The surface covered by the binder in this study runs across a few β-strands, their flanking helices and some nearby loops, and it mixes nonpolar side chains with acidic and basic ones. It belongs to an NYN domain-containing protein from Methylosinus, of which the sequence shown may be just one domain. The binder is a 122-residue nanobody.

Target sequence: MRSCDRSAIFIDGANLHFAVGCLGIDLDYARLLRLLRGGSPAAKVFYYAASTEAQSDGSASRLTDWLAYNGYVVVAKPVAQSVDVFGRRRNIGSIDVDLAVAALAMAEHVEAMTLVSGNGAFRPLIEAVQRKGVRVSVASTIRTRPPIIAEDLRRQADEFIDLADLADEIRRAPFETVGRRSPPRPE

Starting nanobody: QVQLQESGGGSVQAGGSLKLSCAASGRTFSKYAVGWFRQAPGQDREFVATISWSGIKLYADSVKGRFTISRDNAKNTGYLQMNSLKPEDTAVYYCAANLKGISRREEDYDYWGQGTQVTVSS

Backbone model:
């Protein structure tokens, strides 16, 4: 009898995009999905993205549309932009809290969790999930200057997975045959 | 700390199969990434495969499609299923463990087994 695999993966979309860009990895999201699921093919993979076009229902980037139709649970939150007193654009709002709340709720239903982010603000989330008896992997990178992952987040995780070590498994194939469809490239 | 013991090595003709086991004793096996490395006579030790405690798997290009790494955390055991063996696969195979996650680099693994001989004759 096979044991039931109970795990979930939470992706900080902006952080991942920045990290793979710094590493020079042209990311294949289909390959990433399969790799992250590993031994848990039924694991849900949540992709968190902030949308700068607030309340534009059904209008998403080509990437988020592709992800939604290709195995990812996309969680998009509209964020507004304002102009500060110096004329710089600033986002009003963040998707980090939304991710954290959902991950804490999911911790009641899984035995393992993967966070794909280097953002140190998630250290308390990892600790809280661990206190519920859930083991947490963090995927990010130390091979950029400066490192994408915060050191205290790396130390908190039960396992650290460096995206640079995954490059050959998650980059797009150098050549695709005519007639095949590829995920859209991020901007 | 963890102690590792490989088993399942031996001699086989080309095209055959072997399954290596890596039994872990000591602390909780489920906290470690497990790696397999091999060393042929006169050559440097090379990466074969690794599996995270969460089940993420990586393989050397030379073994992709022929070898399958797996683990059973309840039995504190890692496995390497080796199919379609070639004489080039002849080597001493080492199991290794790393508390900090998967890596292709042998220097990232802190704990090592004694090795098991695999010989593939033509």
């Amino acid at each position: 009898m096979r044991s039931c695999d109970r795990s979930a993966i939470f992706i900080d979309g902006a952080n991942l995009h920045f990290a793979v860009g710094c590493l020079g990895i042209d990311l294949d999201y289909a390959r990433l999905l399969r790799l992250l699921r590993g031994g848990s093919p039924a694991a849900k993979v949540f992709y968190y993205a902030a949308s700068t076009e607030a309340q534009s229902d059904g209008s998403a980037s080509r990437l988020t549309d592709w992800l939604a139709y290709n195995g990812y649970v996309v969680v998009a939150k509209p964020v507004a932009q304002s102009v500060d007193v110096f004329g710089r654009r600033r986002n009003i709002g963040s998707i980090d809290v939304d991710l954290a709340v959902a991950a804490l709720a999911m911790a009641e239903h899984v035995e393992a969790m993967t966070l794909v982010s280097g953002n140190g603000a998630f250290r308390p989330l990892i600790e809280a999930v661990q206190r519920k008896g859930v083991r947490v992997s963090v995927a990010s990178t130390i091979r950029t200057r400066p490192p994408i992952i915060a050191e205290d987040l790396r130390r908190q995780a039960d396992e650290f997975i460096d995206l640079a070590d995954l490059a050959d498994e998650i980059r797009r194939a150098p050549f695709e045959t005519v007639g095949r469809r590829s995920p859209p490239r991020p901007e | 700390q963890v102690q590792l013991q490989e088993s399942g090595g031996g001699s086989v003709q080309a095209g055959g199969s072997l399954k290596l086991s890596c039994a872990a004793s000591g602390r909780t096996f489920s906290k470690y990434a497990v790696g397999w490395f091999r060393q042929a006579p006169g050559q440097d030790r090379e990466f074969v495969a690794t599996i995270s405690w969460s089940g993420i798997k990586l393989y050397a290009d030379s073994v992709k499609g022929r070898f399958t790494i797996s683990r059973d955390n309840a039995k504190n055991t890692g496995y390497l299923q080796m199919n379609s063996l070639k004489p080039e696969d002849t080597a001493v195979y080492y199991c290794a463990a790393n508390l900090k996650g998967i890596s292709r680099r042998e220097e990232d693994y802190d704990y090592w087994g004694q090795g098991t001989q695999v010989t593939v004759s033509s």

Residues are numbered sequentially along each chain, without an antibody numbering scheme. All structures and effects on binding described here come from computer prediction, not from experiments. Each candidate carries one or more changes to the current lead, the best nanobody so far, and is compared with it.

The first candidate, S52L+L58F, is predicted to bind far worse than the starting nanobody. Both changes enlarge CDR2 side chains: Ser52 lies at the edge of contact with target Glu159, and Leu58 rests against target Leu166 and Glu169. Crowding is plausible, but the model finds no reliable bound arrangement, so neither change can be singled out.

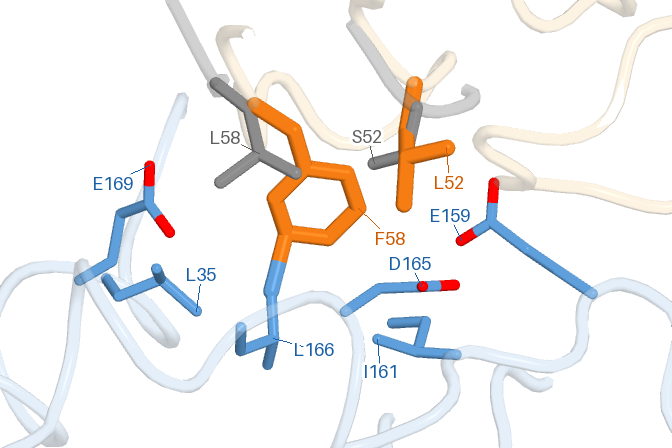
S52L+L58F is shown near target Glu159, Leu166 and Glu169, with old side chains gray, new ones orange and target residues blue, as in all close-ups. In every panel, a dashed line is a polar contact in that particular model; some don't hold up in repeat predictions, and the text doesn't count them.

For G55N+K100M, the predicted effect is strongly negative. In the lead, Gly55 of CDR2 forms a backbone-to-backbone hydrogen bond with target Gly39, while Lys100 of CDR3 grazes target Phe160. The candidate cannot be placed on the target with confidence, leaving the cause open.

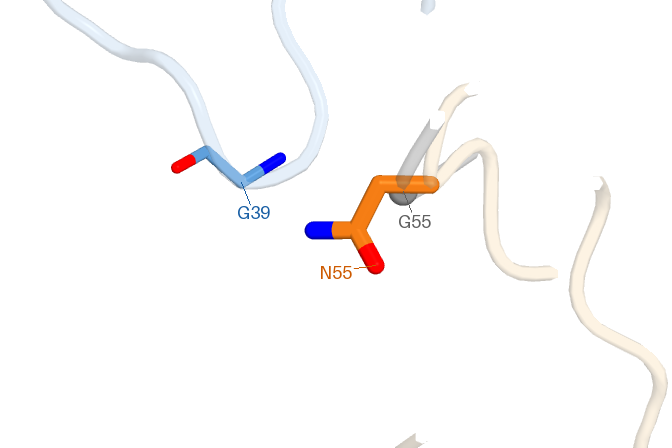
G55N is shown beside target Gly39.

With W53I, the modelled interface improves. Trp53 in CDR2 spreads over target Arg135, Val136, Ser137 and Glu159. Isoleucine lies against target Asp158 and Glu159 instead, keeping the backbone hydrogen bond to Glu159 but giving up the one from the tryptophan ring. The bond between binder Gly55 and target Gly39 also disappears. Since the design gains despite these losses, a compact side chain may let the loop sit more comfortably. This becomes the current lead.

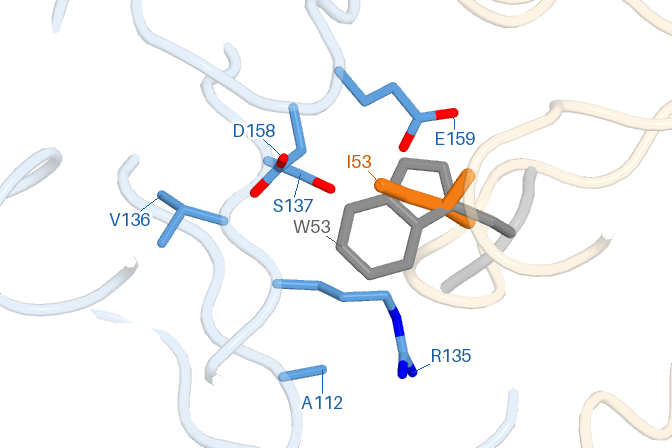
W53I is shown among target Arg135, Ser137, Asp158 and Glu159.

S30Q+R104K scores about level with the lead and is set aside. Ser30 in CDR1 presses against target Arg135, which glutamine only brushes. In CDR3, Arg104 forms a salt bridge with target Glu169, whereas lysine merely approaches target Asp165, Asp168 and Glu169. Neither original contact appears essential.

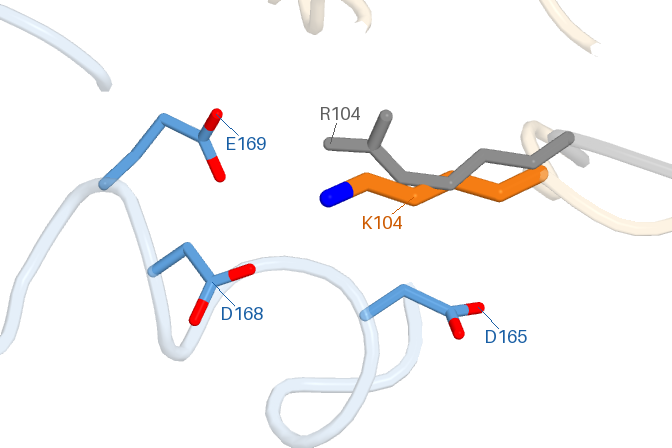
R104K is shown facing target Asp165, Asp168 and Glu169.

Predicted binding is stronger for S54T+G55R. Both CDR2 positions previously made only glancing contact. Thr54 now hydrogen-bonds to target Thr114 and Ser137, its branched side chain perhaps holding the hydroxyl in a useful orientation. Arg55 forms a salt bridge with target Asp5 and lies against target Gly38, although it also nears the like-charged target Arg135. The pair shares the credit and is carried forward.

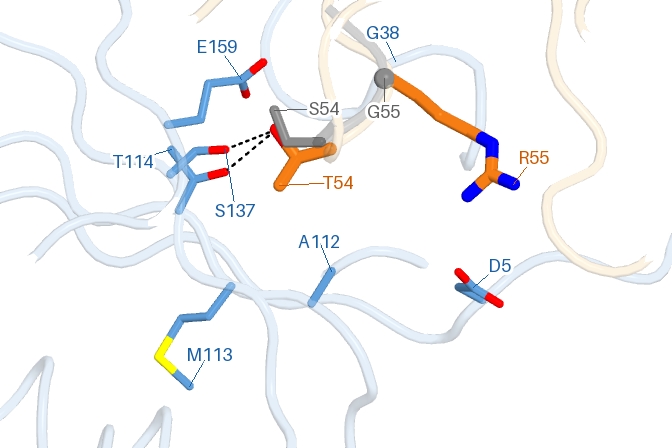
S54T+G55R is shown with target Asp5, Gly38, Thr114 and Ser137.

G101A is predicted to bind better and becomes the current lead. This CDR3 position only skims target Glu159 and Phe160, before and after, so its own contacts do not explain the gain. The effect may be indirect: binder Lys100 acquires hydrogen bonds to the backbone of target Arg155 and Ala157, and binder Arg55 settles against target Cys4.

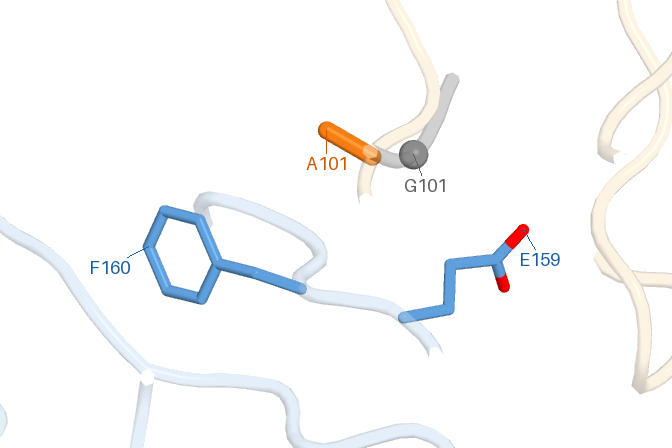
G101A is shown next to target Glu159 and Phe160.

With T54H, the modelled interface deteriorates sharply. Histidine still hydrogen-bonds to target Ser137 and reaches target Ala112, but loses threonine's bond to target Thr114. Binder Ser30 also lets go of target Arg135, and binder Ile53 of target Asp158. The ring is probably too large for this polar site and displaces its neighbours. Thr54 stays.

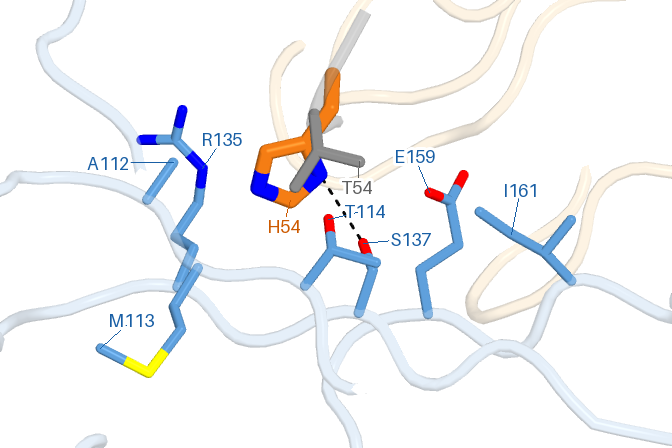
T54H is shown among target Ala112, Thr114, Arg135 and Ser137.

The predicted effect of N98L is positive. Neither residue at this CDR3 position keeps in contact with the target, so any explanation is tentative, though leucine might influence the shape of the loop. Elsewhere, binder Ile102 gains contact with target Glu159, while binder Arg55 leaves target Cys4. Leu98 is retained.

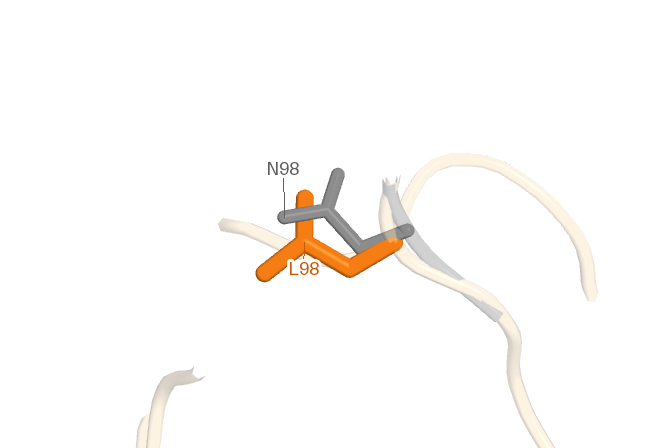
N98L is shown with no target residue close enough to draw.

I53G+R55K scores far below the current lead. Gly53 preserves the backbone hydrogen bond to target Glu159 but has no side chain to cover Asp158 and Glu159. Lys55 trades arginine's contact with target Gly38 for a backbone bond to target Gly39. Binder Thr54 switches a hydrogen bond from target Thr114 to Glu159, and binder Ile56 loses target Leu36. CDR2 appears to shift unfavorably, though the two changes cannot be separated.

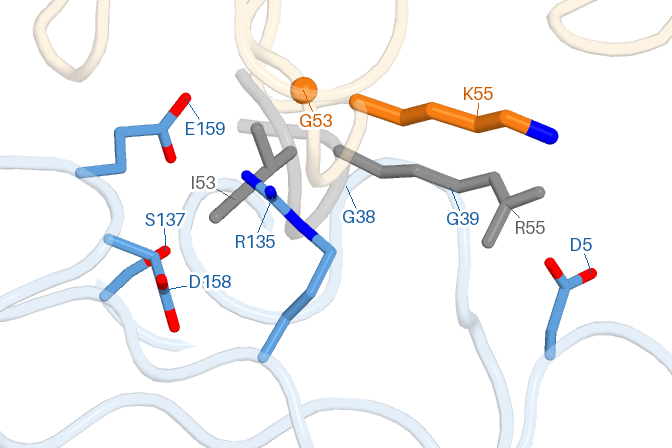
I53G+R55K is shown near target Gly38, Gly39, Asp158 and Glu159.

Predicted binding is much weaker for K31R+S52D. In the lead, Lys31 of CDR1 lightly touches target Arg135 and Asp158, and Ser52 does the same with target Glu159 and Ile161. Aspartate would put a negative charge beside Glu159, but repulsion remains a guess because no dependable complex emerges.

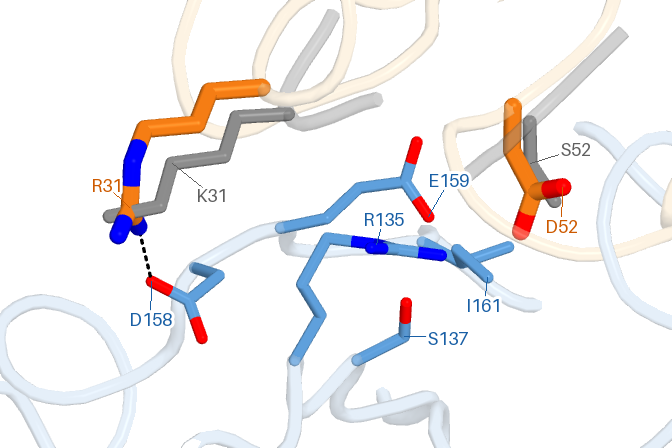
K31R+S52D is shown near target Arg135, Asp158, Glu159 and Ile161.

S52R+I53L is also predicted to bind far worse. Arginine might seem a good partner for target Glu159, but it is much larger than serine, and leucine reshapes the side chain that covers target Asp158 and Glu159. Again the placement is too uncertain to read contacts from. Every candidate so far that replaces Ser52 has fared badly, always alongside a second change.

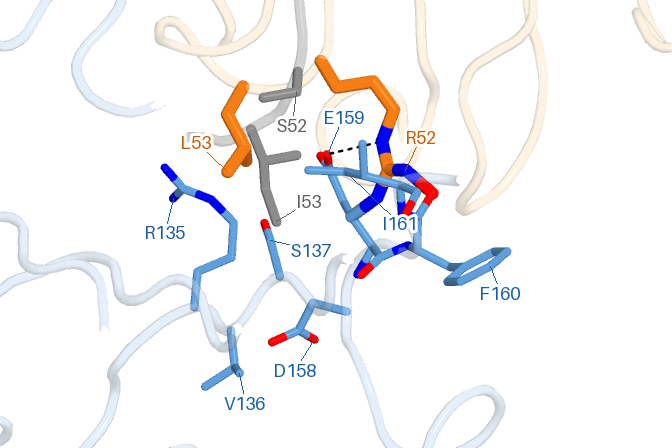
S52R+I53L is shown near target Asp158, Glu159 and Ile161.

R55G+A101G leaves predicted binding essentially unchanged, and the lead stands. Gly55 only brushes target Gly38 and its surroundings, Gly101 stays marginal, and binder Ile102 loses contact with target Glu159. Both changes restore starting residues, so Arg55 and Ala101 seem dispensable in this background, despite arriving in improved candidates.

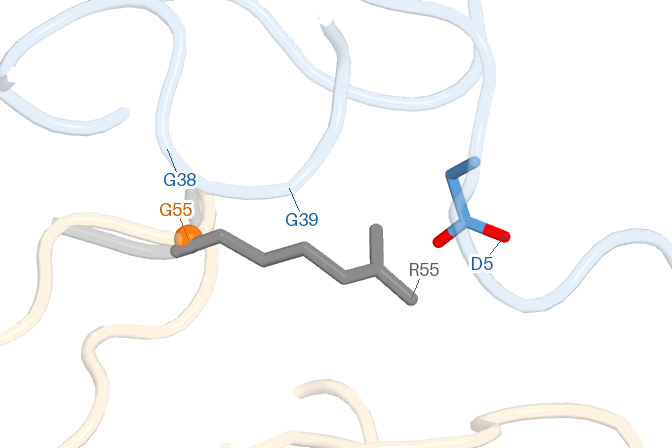
R55G is shown beside target Asp5, Gly38 and Gly39.

The predicted effect of R55N+I102N is roughly neutral, so it is not kept. Asn55 has little hold on target Gly38. In CDR3, Asn102 gives up isoleucine's contact with target Glu159 and Ile161 but forms a backbone-to-backbone hydrogen bond with target Phe160, which may compensate. Tolerance of Asn55 here casts some suspicion on K100M in the earlier pairing, although the backgrounds differ.

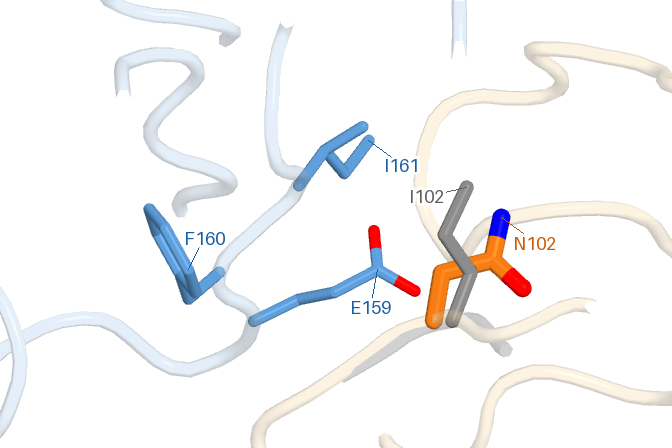
I102N is shown along target Glu159, Phe160 and Ile161.

I102M+R104F scores above the current lead and replaces it. Met102 combines the backbone bond to target Phe160 with nonpolar contact against target Ile161, where isoleucine and asparagine each managed only one. Arg104, by now only loosely touching target Asp165 and Glu169, gives way to a ring that rests on Asp165. Either change could drive the gain, which comes even though binder Arg105 moves near the like-charged target Arg143.

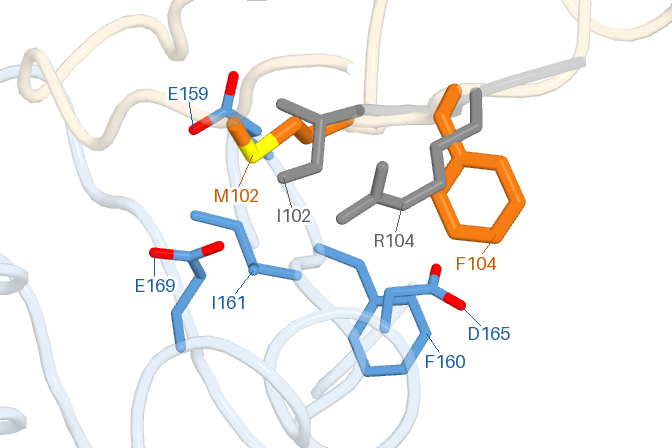
I102M+R104F is shown with target Phe160, Ile161, Asp165 and Glu169.

For S52M+R55Y, predicted binding is weaker. Met52 fits against target Glu159 and Ile161, and Tyr55 keeps the contact with target Cys4 that arginine has regained, adding hydrogen bonds to target Asp5. However, binder Ile56 loses target Ile161, and binder Met102 loses its backbone bond to target Phe160. The new contacts may come at the expense of more valuable ones.

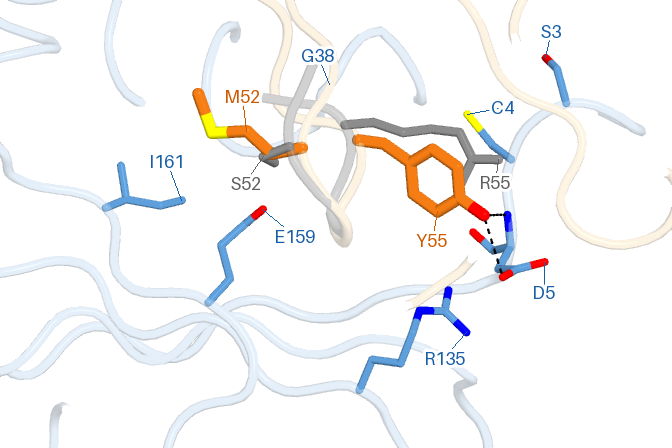
S52M+R55Y is shown with target Cys4, Asp5, Glu159 and Ile161.

A101F is predicted to bind about as well as the current lead. Phenylalanine lies against target Phe160, which alanine hardly reaches. There is evidently room for a ring, but the added contact brings no clear benefit, and Ala101 remains.

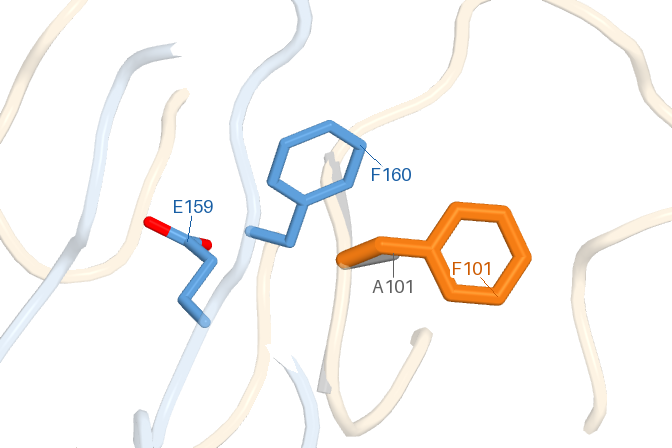
A101F is shown beside target Glu159 and Phe160.

With I53H+F104P, the modelled interface deteriorates. His53 keeps the backbone bond to target Glu159, but moves from target Asp158 toward Arg135 and hydrogen-bonds to target Ser137. Binder Thr54 loses its bond to target Thr114, as does framework Asn73 its bond to target Asp5. Pro104 still touches target Asp165, though it could constrain the CDR3 backbone, so either change may be responsible.

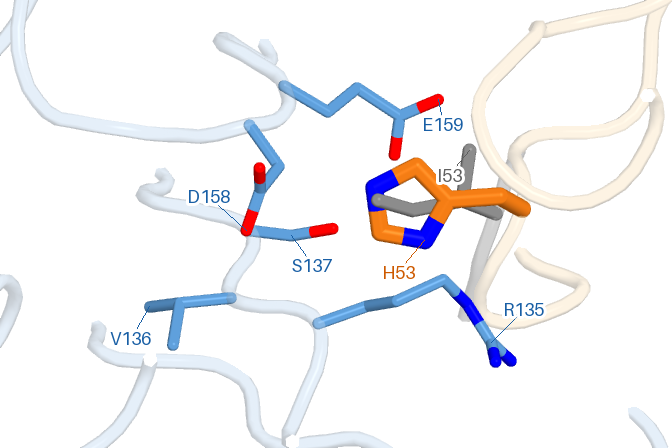
I53H is shown among target Arg135, Ser137, Asp158 and Glu159.

The best design overall therefore carries W53I+S54T+G55R+N98L+G101A+I102M+R104F. It is predicted to bind far better than the starting nanobody, with a confidently modelled interface.

Final nanobody: QVQLQESGGGSVQAGGSLKLSCAASGRTFSKYAVGWFRQAPGQDREFVATISITRIKLYADSVKGRFTISRDNAKNTGYLQMNSLKPEDTAVYYCAALLKAMSFREEDYDYWGQGTQVTVSS

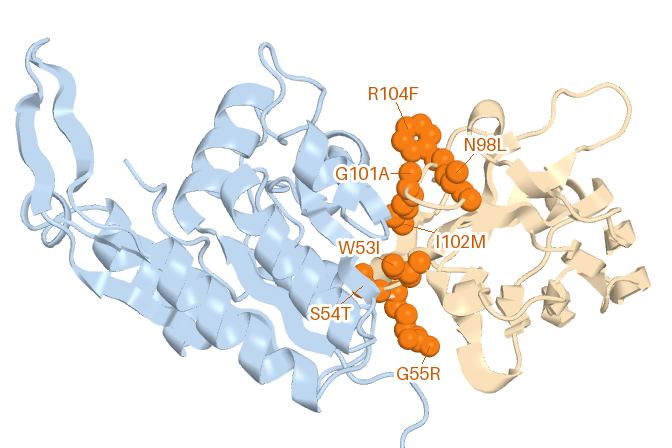
The whole final complex is shown with the target pale blue, the binder pale orange and the side chains that differ from the start as orange spheres.

The predictions favor a binder that grips the target from Asp158 to Ile161 through backbone hydrogen bonds and moderately sized nonpolar side chains, as Ile53 and Met102 do. Binder position 54 suits a small hydroxyl-bearing residue that reaches target Thr114 and Ser137. Binder Lys100 ties into the backbone of target Arg155, Ala157 and Phe160. On the helices, binder Ile56 covers target Leu35 and Leu36, Leu58 meets target Leu166 and Glu169, Phe104 rests on target Asp165, and framework Lys64 pairs with Glu169. Leucine is favored at binder position 98 without direct contact, while positions 55 and 101 accept varied side chains.

The predictions argue against a ring at binder position 54 and, less firmly, against rings or glycine at 53 and anything larger than serine at 52. They also discourage adding contacts that displace the hydrogen bonds to target Thr114 and Phe160, whose loss repeatedly or conspicuously accompanies weaker predicted binding.